The surface that the antibody Fv covered on ArsD, the bacterial arsenite efflux transporter metallochaperone, consisted mainly of a helical stretch and the loops beside it. Nothing was measured in the lab: every structure and outcome here was computed.

Target sequence: MARLEIFEPARCCPSGVCGTNIDQGLVQFTADLEWVKSRGVEVERYNLAQQPDKFVQSEPVKNAMALAGDKCLPIILADGRIVAQNTYPDRSILARLAGLATE

Starting binder: VH: EVQLVQSGGDLVQPGGSLRLSCAVSGFNFSGYVMTWVRQAPGRGLEWVSLIIFEDIPYYADSVKGRFTISRDNSKNTLYLQMNSLRVEDTAVYYCARDGSRDDEDQAFDYWGQGTLVTVSS VL: DIQMTQSPSALSASVGDRVTITCQASQDIGNYLNWYQQKPGKAPKLLIYDASNLQTGVPSRFSGGGSGTDFTFTISSLQPEDIATYYCHQTFTIPKTFGQGTKVELK

Numbering ran sequentially along each chain. Binder residues are marked heavy or light, and unmarked residues belong to the target. At the start, heavy F53 lay against F55, V56, K62 and M65, and heavy I56 against M65 and G69. Heavy V33 met P52, heavy I52 and heavy Y58 met L48, and heavy Y58 also hydrogen-bonded to D70. Light Y32, light F92, light I94 and light K96 gathered around the loop from A49 to Q51.

Binding to the target under heavy D98T and light Y32F was predicted to be impaired. Light Y32, in CDR-L1, had hydrogen-bonded to Q50 and Q51, while heavy D98, in CDR-H3, had only grazed P52. The candidate could not be placed reliably, and the loss could not be assigned to either edit.

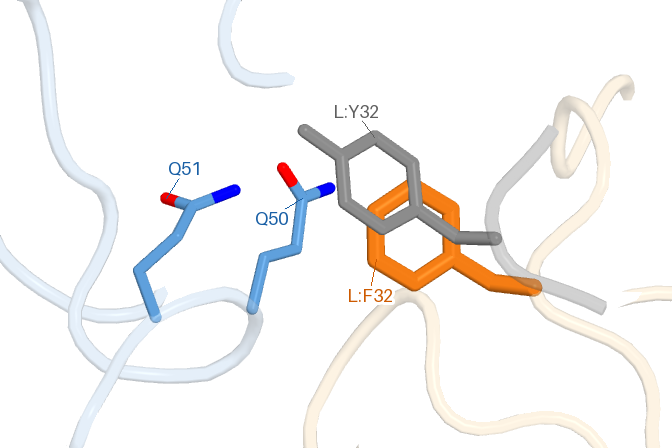
Light Y32F beside Q50 and Q51, with the old side chain in gray, the new one in orange and target residues in blue. Dashes in these pictures mark polar contacts in a single prediction; some don't hold up in repeat predictions, and the text doesn't count them.

If heavy G31L and light Q27L were made, binding was expected to be comparable. In CDR-H1, heavy L31 rested on V56, which the glycine had hardly reached, and in CDR-L1, light L27 gained a faint touch on C18. This added hydrophobic contact apparently counted for little, and the parent sequence stayed unchanged.

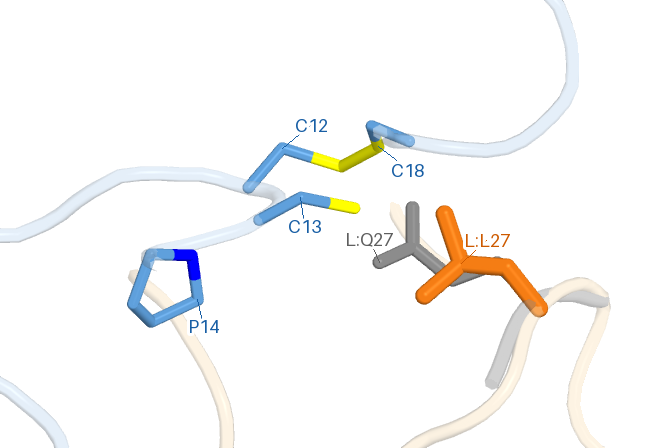
Light Q27L near C12, C13, P14 and C18.

With heavy S100G and light Y32F, the binder was predicted to hold the target more firmly. Light F32 still lay against Q50 but, lacking the hydroxyl, no longer hydrogen-bonded to Q50 or Q51. Heavy G100 skimmed D53, as the serine had. Glycine may have let CDR-H3 settle more easily, but the contacts did not explain the gain. Both edits entered the parent sequence.

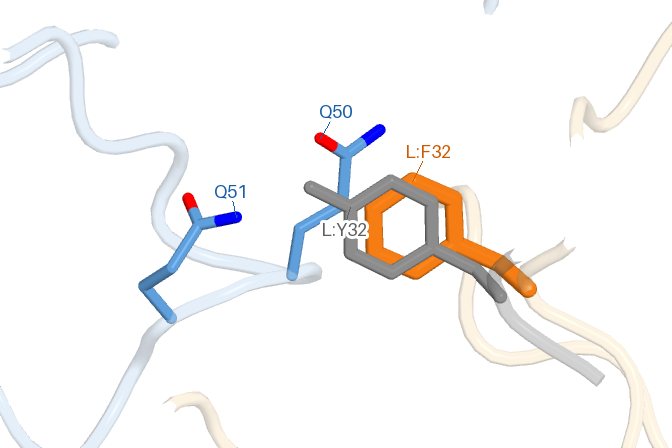
Light Y32F with Q50 and Q51.

Modelled binding under heavy I56L and light F92I was greatly impaired, and no dependable pose emerged. Heavy I56, in CDR-H2, had covered M65 and G69. Light F92, in CDR-L3, had lain against C13 and Q50, its backbone bonded to Q50. Both replacements were still hydrophobic, which suggested that shape mattered at one or both sites.

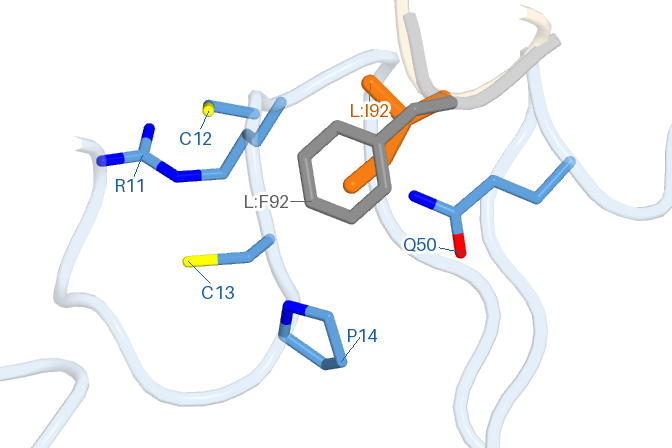
Light F92I near Q50 and the stretch from R11 to P14.

If heavy E104N and light F32Y were made, binding was expected to be poorer. The restored tyrosine kept its contact with Q50 and bonded to Q51 again, and heavy Q106 came to rest on Q50. Heavy position 104, in CDR-H3, had no lasting contact before or after. The added contacts brought no net benefit and did not explain the decline.

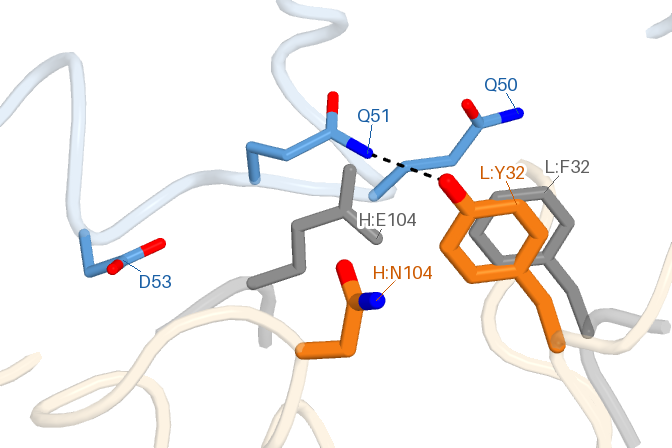
Light F32Y and heavy E104N with Q50, Q51 and D53.

With heavy I56Y alone, the modelled binder held the target far less firmly. The isoleucine had fitted against M65 and G69, whereas the tyrosine candidate had no trustworthy placement. The larger ring may have been hard to accommodate in this parent sequence.

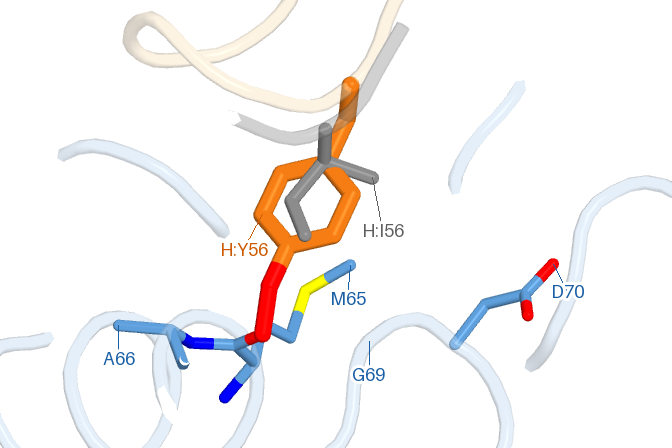
Heavy I56Y beside M65, A66, G69 and D70.

Binding under heavy I56Y and light I94L was computed to be impaired. Here heavy Y56 lay against M65, G69 and D70, and hydrogen-bonded to the backbone and side chain of D70. Light L94, in CDR-L3, met A10 and A49 just as the isoleucine had. These plausible contacts left the loss unexplained.

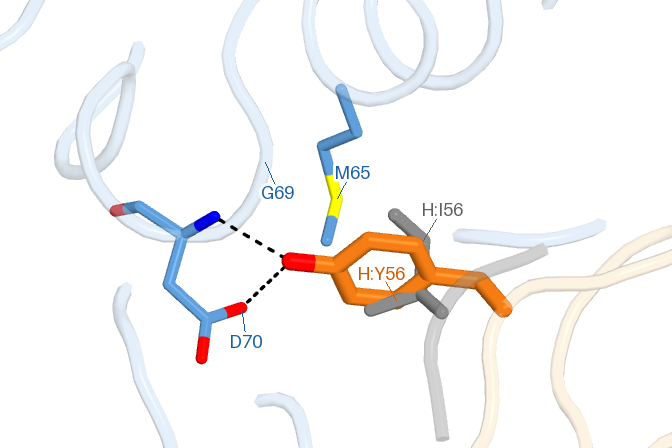
Heavy I56Y with M65, G69 and D70.

If heavy F53Y and light T91A were made, binding was expected to be much poorer. The pose became uncertain. Heavy F53, in CDR-H2, had nestled among F55, V56, K62 and M65, while light T91, in CDR-L3, had only brushed A49 and Q50. Pushing a hydroxyl into that largely nonpolar patch seemed the likelier cause, though the edits were not tested apart.

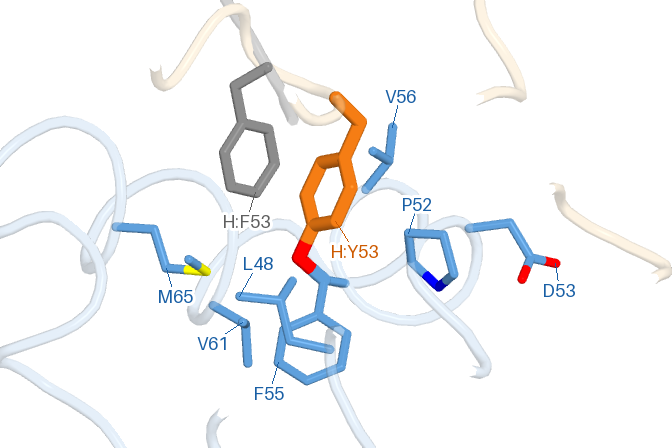
Heavy F53Y among target residues including F55, V56, V61 and M65.

With heavy R101F, the binder was predicted to hold the target far less firmly, and it found no reliable position. Heavy R101, in CDR-H3, had bonded to Q57 through its own backbone. Phenylalanine could in principle do the same, so the arginine's charge or its influence on loop shape may have mattered.

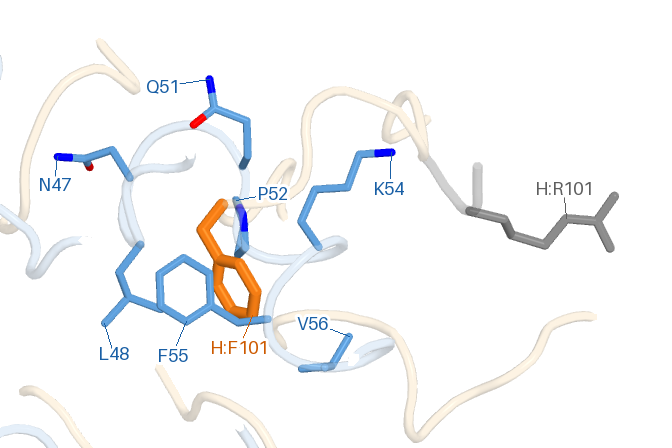
Heavy R101F, with the candidate laid onto the parent sequence's pose, near Q51, P52, K54, F55 and V56.

Predicted binding under heavy Y58F and light F32M was severely impaired, with no convincing pose. The CDR-H2 edit removed the hydroxyl from a tyrosine that had bonded to D70 and leaned on L48. The other exchanged the flat ring against Q50 for a flexible chain. Either could have been responsible.

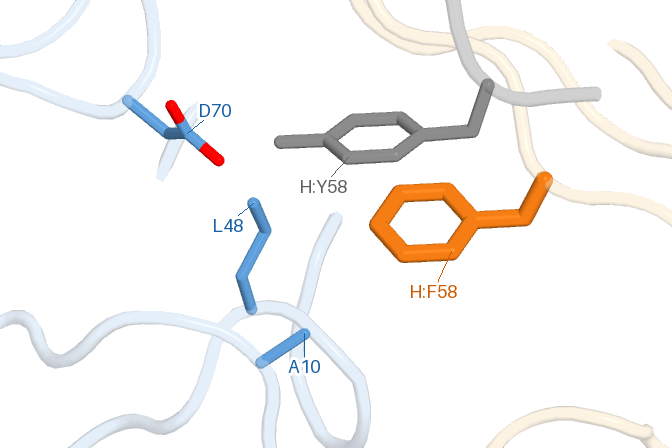
Heavy Y58F with A10, L48 and D70.

If heavy E104G and heavy D105S were made, binding was expected to be poorer. Neither acidic CDR-H3 residue had been in steady contact with the target. Afterwards heavy G104 grazed D53, heavy S105 stayed clear, and light F92 lost its contact with C13. An indirect effect through loop shape or charge seemed plausible.

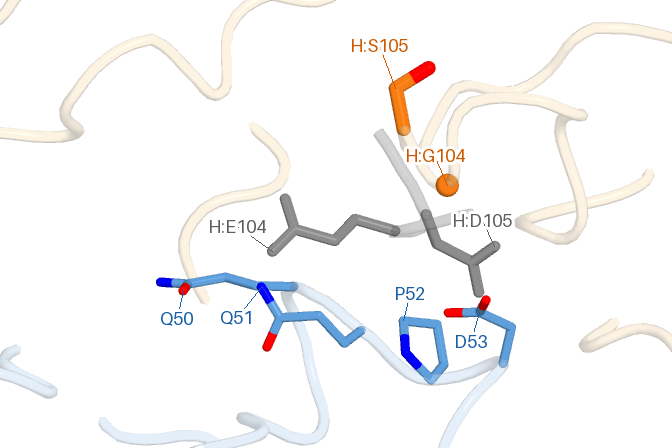
Heavy E104G and heavy D105S near Q50, Q51, P52 and D53.

With heavy R101Y and heavy D105S, the modelled binder held the target much less firmly and could not be positioned with confidence. Of the old residues, only heavy R101 had made a steady contact, its backbone bond to Q57. The result echoed the earlier aromatic replacement there, although heavy D105S may have contributed.

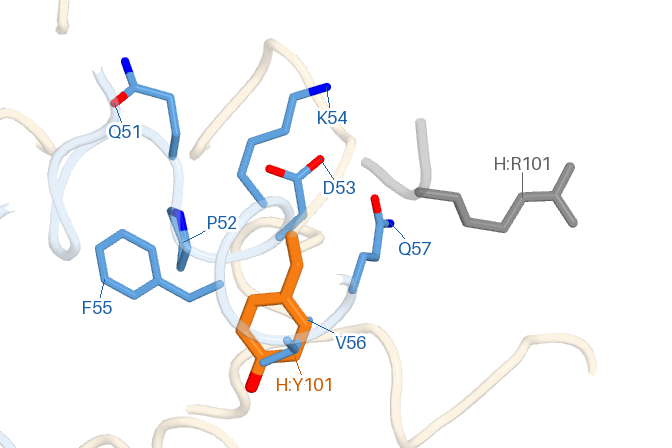
Heavy R101Y, with the candidate laid onto the parent sequence's pose, beside Q51 through Q57.

Binding under heavy G31L and light F32Q was predicted to be greatly impaired. The binder took a different pose: heavy position 31 now brushed K62 instead of V56 and Q57, and light position 32 left Q50 to hydrogen-bond with K54. Since heavy G31L had been tolerated in another pairing, suspicion fell on the loss of the light-chain ring.

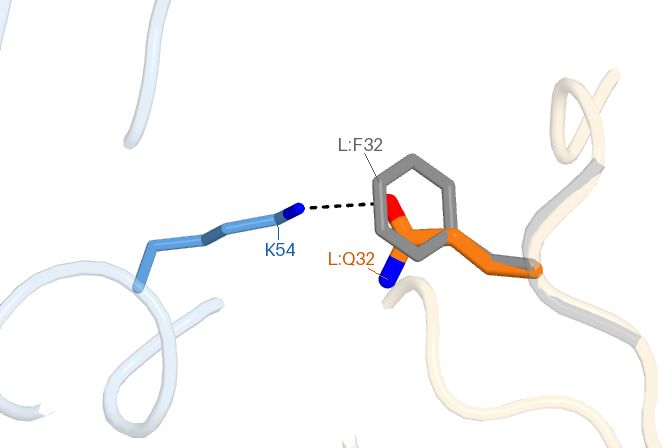
Light F32Q beside K54, with the old binder laid onto the new pose.

If heavy G31R and light K96R were made, binding was expected to be better. Where the glycine had only skimmed V56 and Q57, heavy R31 lay along Q57 and bonded to it through its own backbone. The backbone of heavy V33 also gained a bond to D53. Light R96, in CDR-L3, kept the lysine's bond to the A49 backbone but not its packing. Meanwhile heavy Y58 let go of L48 and D70, and light I94 of A10. Closer engagement of CDR-H1 may have outweighed those losses, but neither edit was isolated. Both joined the parent sequence.

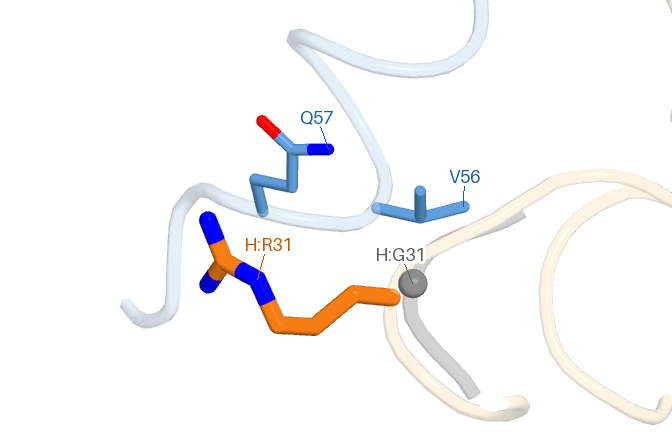
Heavy G31R beside V56 and Q57.

With heavy Y32P and heavy G100S, the binder was computed to hold the target less firmly. The proline gave up the tyrosine's contact with D53, and its neighbours followed: heavy R31 released Q57, and heavy V33 lost its bond to D53. Proline, rigid and without an amide hydrogen, probably distorted CDR-H1. New contacts of heavy S100 with P52, heavy Y58 with D70 and light T93 with the R11 backbone did not compensate.

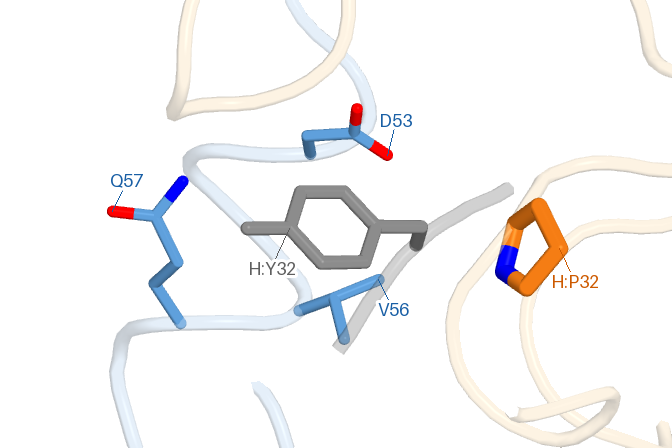
Heavy Y32P near D53, V56 and Q57.

Binding under heavy I56Y, made in the current parent sequence, was predicted to be improved. The isoleucine had by now rested only on M65. The tyrosine covered M65 and G69 and hydrogen-bonded to the backbones of M65 and D70. Elsewhere, heavy I52 reached P52, and heavy D102 formed a salt bridge with K54. The same edit had fared very badly before heavy G31R and light K96R, so that pair may have shifted the interface enough to admit the ring. Heavy Y56 was carried forward.

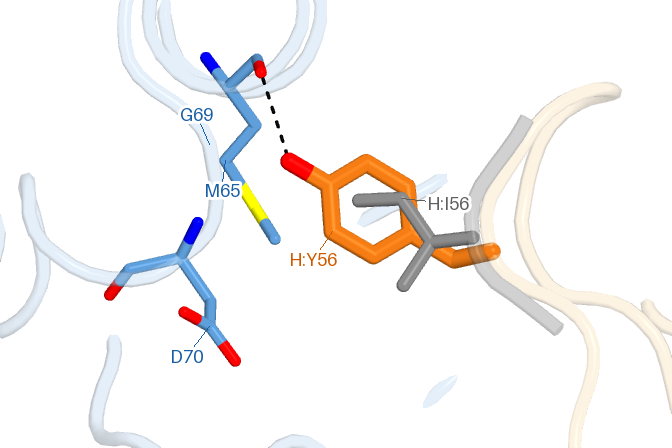
Heavy I56Y near M65, G69 and D70.

If heavy S30Q and heavy E104T were made, binding was expected to be far poorer. Heavy position 30, in CDR-H1, grazed V56 either way. Heavy T104 lost the glutamate's faint contacts with K54 and Q57, and the salt bridge from heavy D102 to K54 disappeared. The glutamate may have helped to shape CDR-H3, though the edited residues' own contacts hardly explained so large a drop.

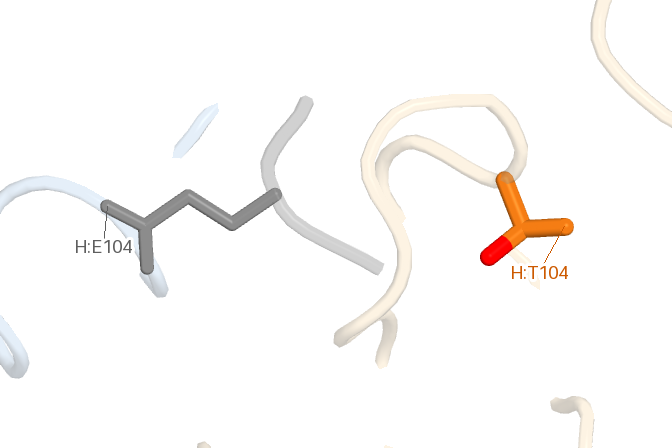
Heavy E104T, with the old binder laid onto the new pose and no target residue close enough to be drawn.

With heavy Y56F, the binder was predicted to hold the target less firmly. The ring still covered M65 and G69, but the bonds to the M65 and D70 backbones were gone, as was the salt bridge from heavy D102 to K54. Only a hydroxyl had been removed, which suggested that its hydrogen bonds helped to seat the binder.

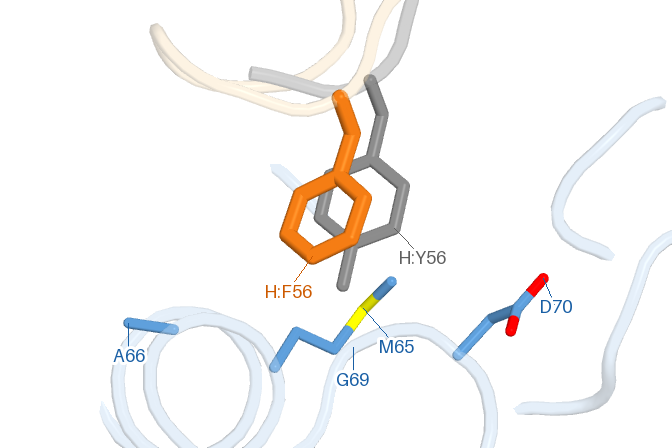
Heavy Y56F with M65, A66, G69 and D70.

The best design overall carried heavy G31R, heavy I56Y, heavy S100G, light Y32F and light K96R. Its predicted binding was far better than that of the starting binder, and its interface was modelled with confidence.

Final binder: VH: EVQLVQSGGDLVQPGGSLRLSCAVSGFNFSRYVMTWVRQAPGRGLEWVSLIIFEDYPYYADSVKGRFTISRDNSKNTLYLQMNSLRVEDTAVYYCARDGGRDDEDQAFDYWGQGTLVTVSS VL: DIQMTQSPSALSASVGDRVTITCQASQDIGNFLNWYQQKPGKAPKLLIYDASNLQTGVPSRFSGGGSGTDFTFTISSLQPEDIATYYCHQTFTIPRTFGQGTKVELK

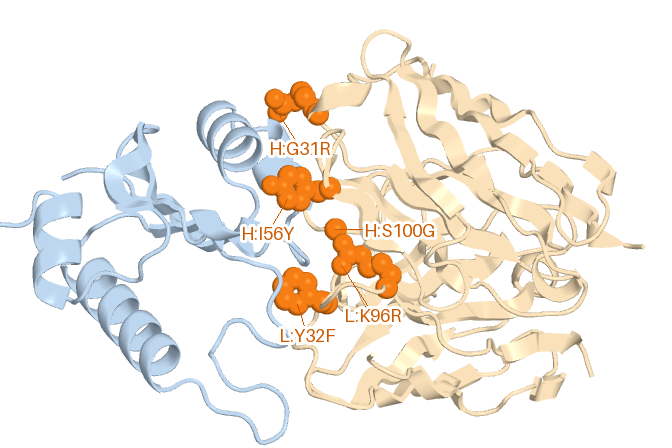
The whole final complex, with the target in pale blue, the binder in pale orange and the side chains that differ from the start as orange spheres.

Taken together, the predictions favored aromatic rings on both the helical surface and the adjoining loop. Heavy F53 covered the patch of F55, V56, K62 and M65, while light F32 and light F92 lay against Q50. Heavy position 56 did best as tyrosine, bonded to the target backbone, but only once heavy R31 lay along Q57 and light R96 bonded to the A49 backbone. Heavy Y32 and heavy V33 engaged P52 and D53. In CDR-H3, the favored design had glycine at heavy position 100 and kept the charged residues from heavy R101 to heavy D105, with salt bridges from heavy R97 to D53 and from heavy D102 to K54.

The predictions disfavored an aromatic residue in place of heavy R101, and the loss of the hydroxyl from heavy Y56. On the weaker evidence of paired edits, they also argued against removing CDR-H3 acids, putting proline at heavy position 32, adding a hydroxyl to heavy F53, taking one from heavy Y58, or giving up the rings at light positions 32 and 92.